The target is a DUF1811 domain-containing protein from Bacillales.

Target sequence: MRYSDMNEIELVKETERLRREAKRKVNEGKFHEVNVLEQKYYFAKSYLMNPEDIEPGTVYHVHGEAGIFKVNFVRGVMAWGYVNNQHPEVAFPIGRLYRPDWSDKGDCNE

Starting nanobody (VHH), numbered sequentially along the chain: QVQLQESGGGLVQAGGSLRLSCAASGSTFSFQPMGWYRQAPGKQREFVAISTLLVDKYAGSVKGRFTISRDNAKNTVYLQMNSLEPEDTAVYYCNVFVGRDSYWGQGTQVTVSA

Co-folded model of the target and the binder:
């Protein structure tokens, strides 16, 4: 089943499954098997988000990145831009983007 | 073909800090598992830390003292080493997993004096 065909419940279950599997492979030392699981995880997570919530010209952090990412444009579930204002332009699934106060799970700010 | 270049090693007193860097060239992928291993004289190379997109893992001996991070746009991984102990003295090697292959750097010497 393609992620674009899944509903929210199905996508949440798939992201949870992928996270657990990636963690298991890391704990087993099977590092060659981790990359594809993590790519699928963030790609599936991107379909749980609204691409319009990613604002061109805005700076984001990227999970797995030390630098900052400035978005030029969004196409589908992919954001394009520059990390640390340096070439080349790169793309990330929007599910990898976050801001310090932005939570994937809807944290309470009280 | 991927080449890795470590830097940031040196001599430091116990309790001190160092930050290692590992730059990858010849690769444009931003999500390959990258990590650090070390080898002390007369010992086997041992795992130190690995960073993936979802999971960071540390060897028990360095957990809480070392922090791995990465800058995928520069194909660079970092190891922040705090509260260094003489037992951390080793050549530190960066590695990356690309498909079924793993690639290693030349190593950078870290020496922690008592």
């Amino acid at each position: 089943m393609r992620y674009s065909d899944m509903n929210e419940i199905e996508l949440v279950k798939e992201t949870e499954r992928l996270r657990r599997e990636a963690k298991r492979k890391v704990n087993e030392g099977k590092f060659h098997e981790v990359n594809v699981l993590e790519q699928k995880y963030y790609f599936a997570k991107s379909y749980l988000m609204n691409p319009e919530d990613i604002e061109p010209g805005t700076v984001y952090h990227v999970h797995g990145e030390a630098g900052i990412f400035k978005v030029n444009f969004v196409r589908g579930v992919m954001a394009w831009g520059y990390v640390n204002n340096q070439h080349p332009e790169v793309a990330f699934p929007i599910g990898r983007l976050y801001r310090p106060d932005w939570s994937d799970k809807g944290d309470c700010n009280e | 073909q991927v080449q890795l270049q470590e830097s940031g090693g040196g001599l430091v007193q116990a309790g001190g800090s160092l930050r290692l860097s590992c730059a990858a060239s010849g690769s444009t992928f931003s999500f390959q598992p990258m990590g650090w291993y070390r080898q002390a004289p007369g010992k086997q190379r041992e795992f130190v830390a690995i960073s993936t997109l979802l999971v960071d893992k540390y060897a028990g001996s360095v957990k809480g003292r070392f922090t791995i991070s990465r800058d995928n746009a520069k194909n660079t991984v970092y190891l922040q080493m705090n509260s260094l102990e003489p037992e951390d003295t080793a050549v530190y090697y960066c590695n990356v997993f690309v498909g079924r292959d793993s690639y290693w750097g030349q190593g950078t010497q870290v020496t922690v004096s008592a």

All structures and binding effects here are computed rather than measured, so they could be mistaken.

## Round 1: Phe97Ser

The predicted outcome of Phe97Ser is no real change in binding. In the starting design, this CDR3 phenylalanine rests against the target's Phe31 and His32. Serine keeps no steady contact, while the binder's own Phe31 picks up one with target Arg96. Either the ring contributes little or the new contact offsets its loss. The starting design remains the current lead.

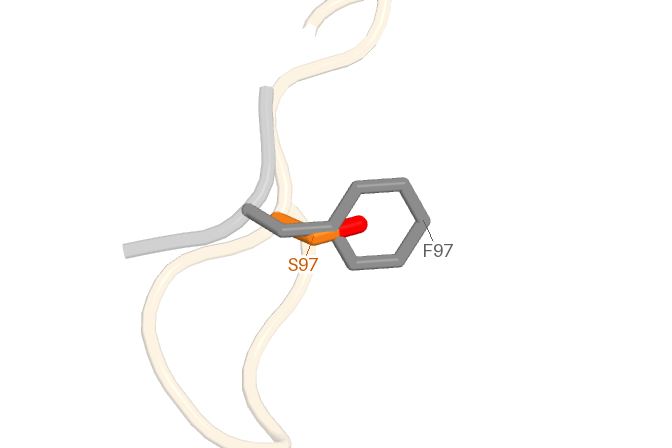
Phe97Ser, with the old binder laid onto the new pose, the old side chain gray and the new one orange; target residues, blue in close-ups, are too distant to appear here. Dashes in these pictures mark polar contacts in a single prediction; the text follows the consensus of the predictions, so the two can differ.

## Round 2: Leu54Asn

Compared with the current lead, the binder carrying Leu54Asn in CDR2 shows a loss of predicted affinity. Leu54 nestles among target Arg19, Glu38, Tyr41 and Tyr42, and its backbone hydrogen-bonds to Glu38. With asparagine, the binder cannot be placed confidently. The two residues are similar in size, so the likely problem is a polar amide where tyrosine rings and the carbon stems of charged side chains favor something greasy. Leu54 stays.

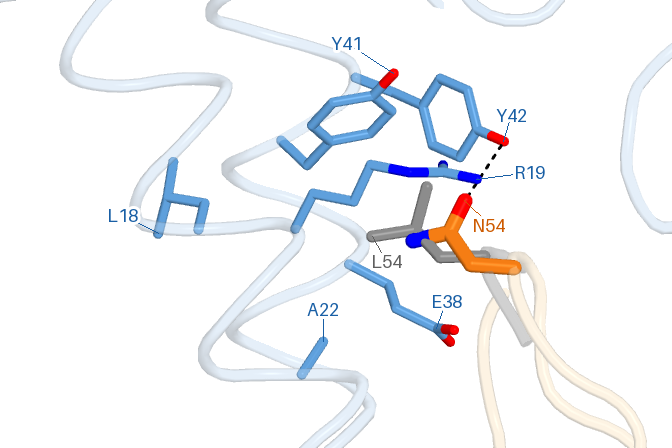
Leu54Asn among target Leu18, Arg19, Ala22, Glu38, Tyr41 and Tyr42.

## Round 3: Phe29Ser

Applied to this binder, Phe29Ser is predicted to benefit binding. Phe29, in CDR1, has no consistent contact with the target, and the serine only grazes target Glu65. That hardly explains the gain, although a small polar residue may sit more comfortably than a bulky ring near this acidic loop. The Ser29 variant becomes the current lead.

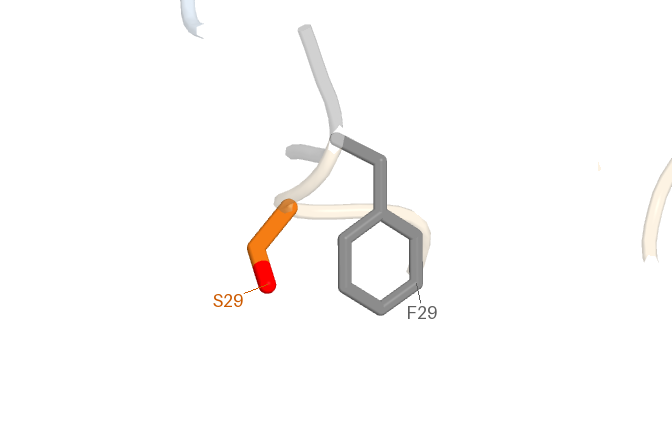
Phe29Ser, with the old binder laid onto the new pose and no target residue near enough to draw.

## Round 4: Phe97Pro

Against the current lead, Phe97Pro is predicted to leave binding about the same. Here the CDR3 phenylalanine touches target Phe31, while proline reaches both Phe31 and His32. Taken with the serine result, this suggests that position 97 does not need an aromatic ring. The swap is not carried forward.

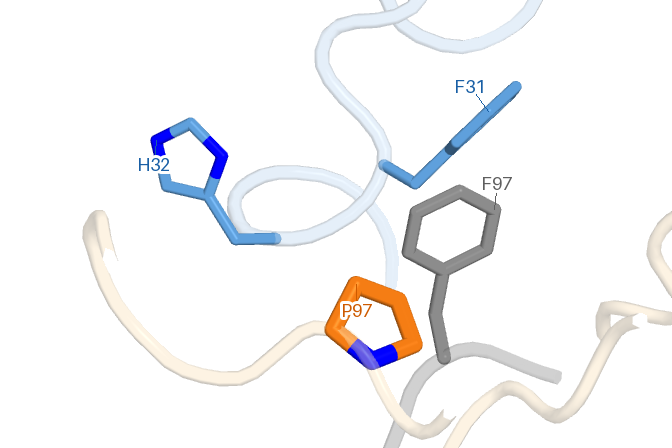
Phe97Pro beside target Phe31 and His32.

## Round 5: Leu54Thr

Leu54Thr renders the binder less potent in the prediction. Threonine keeps the backbone hydrogen bond to target Glu38, adds another through its side chain, and still lies against Glu38 and Tyr42. However, it loses leucine's contacts with target Arg19 and Tyr41. The extra hydrogen bond apparently cannot pay for the shorter hydrophobic reach, and the lead keeps leucine.

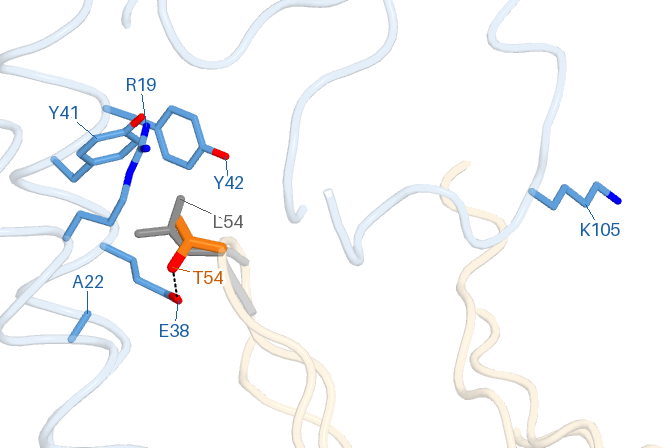
Leu54Thr with target Arg19, Ala22, Glu38, Tyr41, Tyr42 and Lys105.

## Round 6: Thr52Met

When it comes to Thr52Met, modelled binding gets worse. Thr52, in CDR2, does two jobs: it leans on target Val34 and hydrogen-bonds to Glu38. Methionine spreads across target Val26, Phe31 and Val34 but has no hydroxyl to offer.

New hydrogen bonds appear elsewhere, between the backbones of binder Ser29 and target Ala66 and from binder Gln32 to target Glu38. Even so, a compact side chain bonded to Glu38 seems to be worth more than all the added contact. Thr52 is retained.

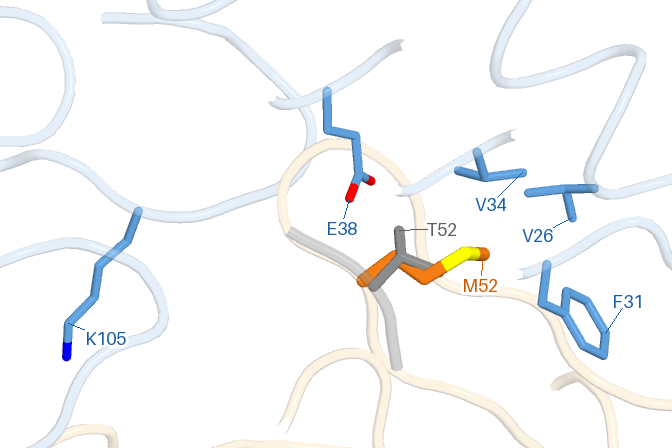
Thr52Met with target Val26, Phe31, Val34, Glu38 and Lys105.

## Round 7: Leu54Tyr

The computed outcome of Leu54Tyr is a large loss of binding. Leucine's fit against target Arg19, Glu38, Tyr41 and Tyr42 gives way to a complex too uncertain to read contacts from. An aromatic ring might look like a natural partner for two tyrosines, but it is plausibly too long and rigid for this space. The swap is dropped.

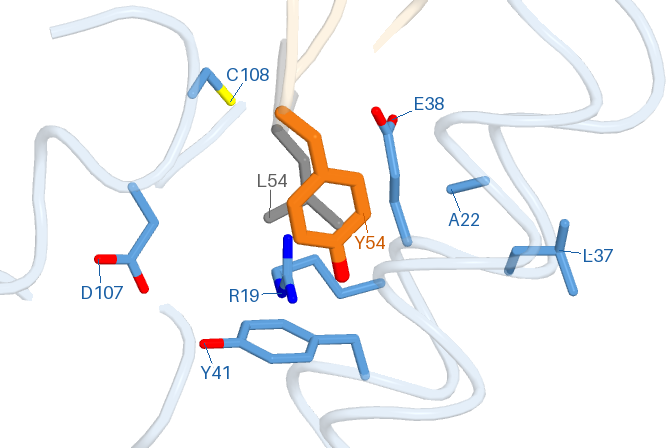
Leu54Tyr with nearby target residues, including Arg19, Ala22, Leu37, Glu38 and Tyr41.

## Round 8: Pro33Asp

Relative to the current lead, the binder carrying Pro33Asp shows a steep fall in predicted affinity. Pro33, in CDR1, sits against target Asn35, and the aspartate variant has no reliable binding pose. Losing proline's restraint on the loop could be responsible, as could bringing a negative charge near target Glu38. Proline stays.

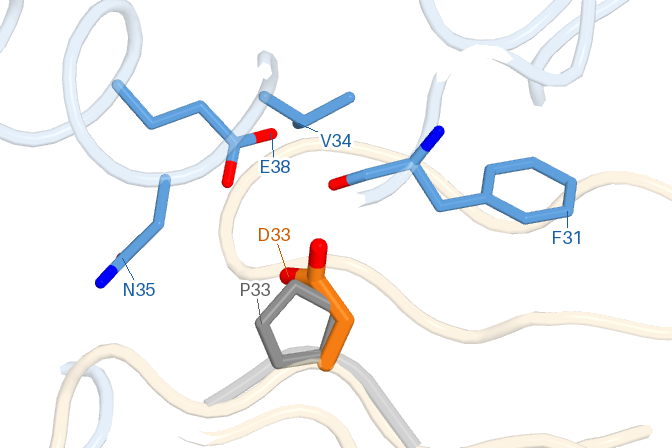
Pro33Asp laid onto the earlier design's pose, with target Phe31, Val34, Asn35 and Glu38.

## Round 9: Tyr58Arg

In this binder, Tyr58Arg is predicted to be highly beneficial. Neither tyrosine nor arginine at this CDR2 position holds a steady contact with the target. The changes turn up in CDR1, where binder Ser29 and Ser30 both gain hydrogen bonds to target Glu65, and the Ser29 backbone pairs with that of target Ala66.

Serine hydroxyls are good partners for a carboxylate, so these bonds may account for the gain, though the contacts don't show how Arg58 brings them about. This design, carrying Ser29 and Arg58, becomes the current lead.

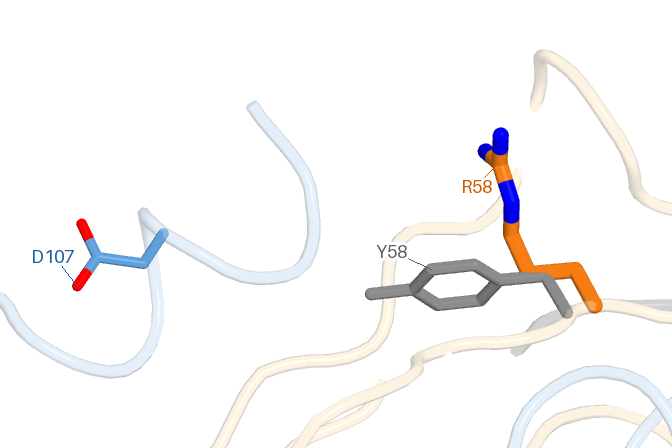
Tyr58Arg with target Asp107.

## Round 10: Leu54Tyr with Arg58 in place

Against the new lead, Leu54Tyr is predicted to make a far poorer binder. Leucine still occupies its site by target Arg19, Glu38, Tyr41 and Tyr42, and tyrosine again leaves the pose unresolved. The lead's added CDR1 bonds evidently do not make this position more forgiving, so the swap is discarded.

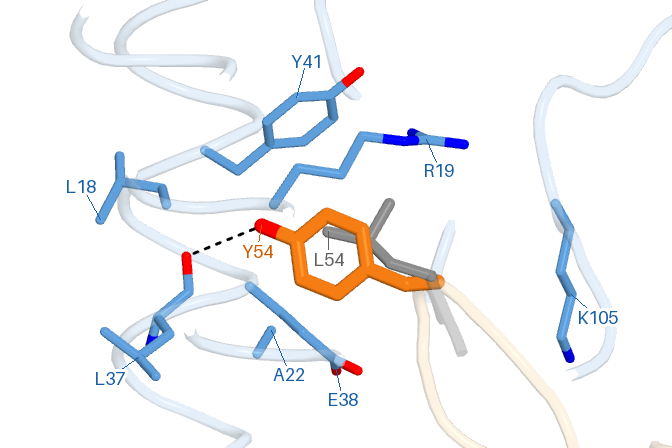
Leu54Tyr with target Leu18, Arg19, Ala22, Leu37, Glu38, Tyr41 and Lys105.

## Round 11: Ser30Gly

Ser30Gly is expected to render the binder much less potent. Glycine lacks the hydroxyl that bonds to target Glu65 and merely brushes Gly64 and Glu65. Its CDR1 neighbors also let go: Ser29 loses its bonds to target Glu65 and Ala66, and Gln32 loses its bond to target Asn35.

Binder Phe31 gains contacts with target Asn35 and Gly64, and binder Leu53 with target His63, but these do not compensate. Ser30 probably helps hold the loop in position, which flexible glycine would do poorly. The serine is kept.

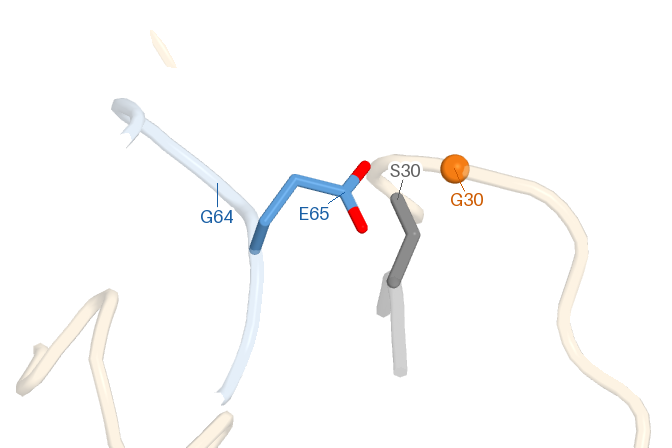
Ser30Gly beside target Gly64 and Glu65.

## Round 12: Pro33Tyr

As for Pro33Tyr, predicted binding gets much worse. In the current lead, Pro33 rests on target Val34. Tyrosine touches both Val34 and Asn35 and hydrogen-bonds to the Asn35 backbone, while binder Leu54 gains a backbone bond to target Arg19 and binder Val55 meets target Ala22.

In exchange, binder Gln32, Phe47 and Phe97 lose their respective interactions with target Asn35, Phe31 and His32. The large ring seems to shift how the binder sits. Together with the aspartate result, this points to a need for proline's compact, rigid shape, and Pro33 stays.

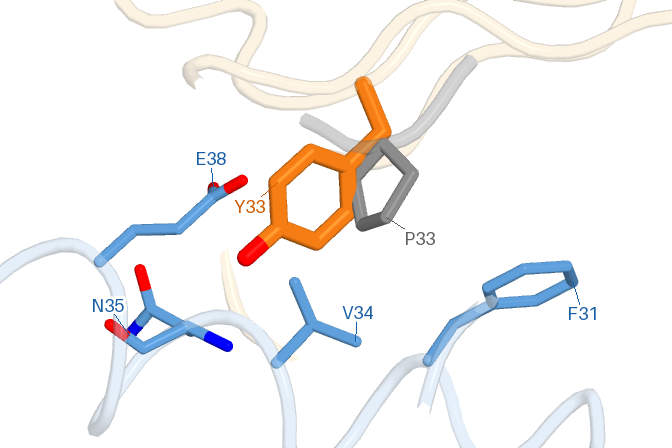
Pro33Tyr with target Phe31, Val34, Asn35 and Glu38.

## Round 13: Gly99Gln

The predicted result of Gly99Gln is a loss of binding. Gly99, in CDR3, only skims target His32, and glutamine makes similarly faint contact with His32 and Asn35. These contacts don't explain the loss; the loop may depend on a backbone shape that glycine adopts more easily. The lead is unchanged.

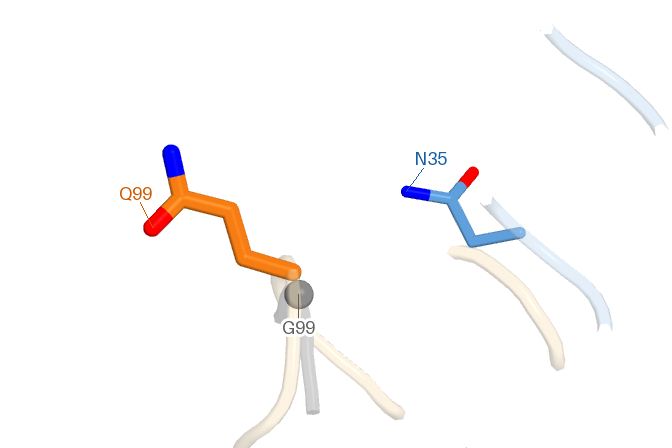
Gly99Gln near target Asn35.

## Round 14: Leu53Arg

Compared with the current lead, the binder carrying Leu53Arg shows a large loss of computed affinity. Leu53, in CDR2, lies against target Glu38 and Tyr42 and bonds to Glu38 through its backbone. Arginine keeps all this and adds a salt bridge to Glu38, a hydrogen bond to Asn35 and contact with Gly64. Binder Gln32 trades its side-chain bond to target Asn35 for a backbone one, and binder Gly99 also gains a backbone bond there.

However, the new positive charge lands close to target Arg96. That repulsion, plus the cost of stripping water from a charged group, may outweigh the salt bridge. Leu53 is retained.

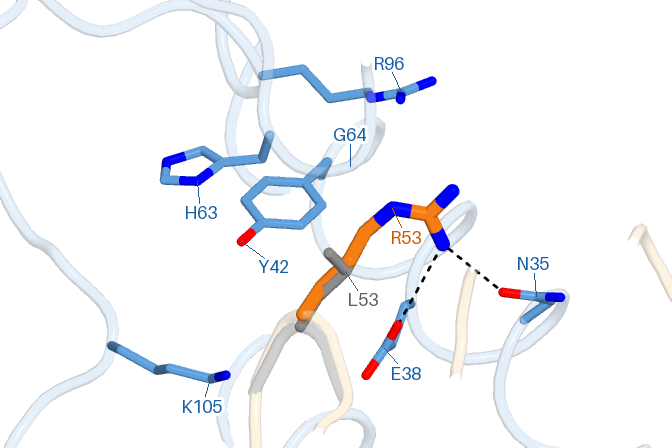
Leu53Arg with target Asn35, Glu38, Tyr42, His63, Gly64, Arg96 and Lys105.

## Round 15: Leu54Lys

Applied to the current lead, Leu54Lys is predicted to be severely detrimental to binding. No trustworthy pose emerges to replace leucine's contacts with target Arg19, Glu38, Tyr41 and Tyr42. Lysine could in principle pair with Glu38, but it would also bring a positive charge toward Arg19, in a site that appears to prefer a medium-sized hydrocarbon. The swap is rejected.

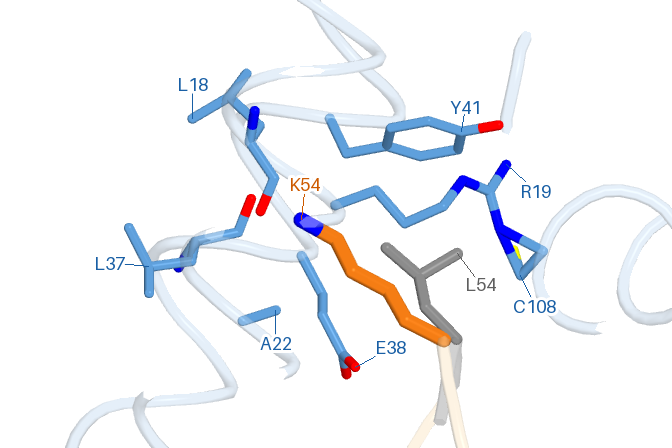
Leu54Lys laid onto the earlier design's pose, with target residues including Arg19, Ala22, Leu37, Glu38 and Tyr41.

## Round 16: Arg100Ser

Against the current lead, Arg100Ser is predicted to leave binding essentially unchanged. Both residues at this CDR3 position touch target His32, suggesting that arginine's length and charge add little. The lead keeps Arg100.

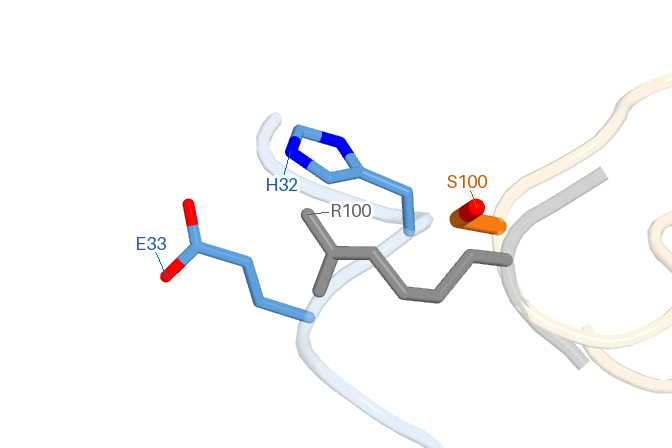
Arg100Ser beside target His32 and Glu33.

## The final design and what the target wants

The best design overall is the round 9 lead, carrying Phe29Ser and Tyr58Arg. It is predicted to bind far better than the starting nanobody, with moderate confidence in the modelled interface.

Final sequence: QVQLQESGGGLVQAGGSLRLSCAASGSTSSFQPMGWYRQAPGKQREFVAISTLLVDKRAGSVKGRFTISRDNAKNTVYLQMNSLEPEDTAVYYCNVFVGRDSYWGQGTQVTVSA

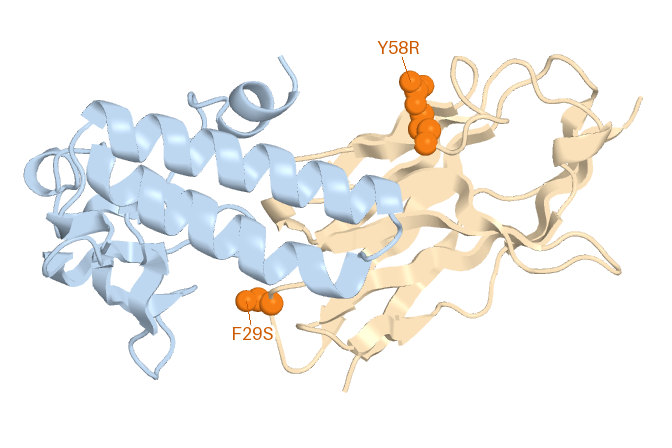
The whole final complex, with the target pale blue, the binder pale orange and the changed side chains, Ser29 and Arg58, as orange spheres.

The predictions favor a binder whose CDR2 is built around target Glu38 and the helical surface beside it. That means a small hydrogen-bonding threonine at binder position 52 and leucines at 53 and 54, whose backbones bond to Glu38 while their side chains cover the neighboring target tyrosines. Binder Phe47, Ile50, Val55 and Lys57 extend the interface toward target Phe31 and Val26, though none is varied here.

In CDR1, they favor serines at 29 and 30 facing the target's Glu65 and Ala66 loop, and a compact proline at 33, with Gln32 bonded to target Asn35. Arginine is preferred at binder position 58, apparently for an indirect effect. In CDR3, positions 97 and 100 tolerate the swaps tried, while 99 does better as glycine.

The predictions argue against polar, charged or bulky aromatic residues at binder position 54, arginine at 53, methionine at 52, glycine at 30, and aspartate or tyrosine at 33. Several of those swaps add contacts and still lower predicted affinity, so preserving the existing fit appears to matter more than picking up another hydrogen bond or salt bridge.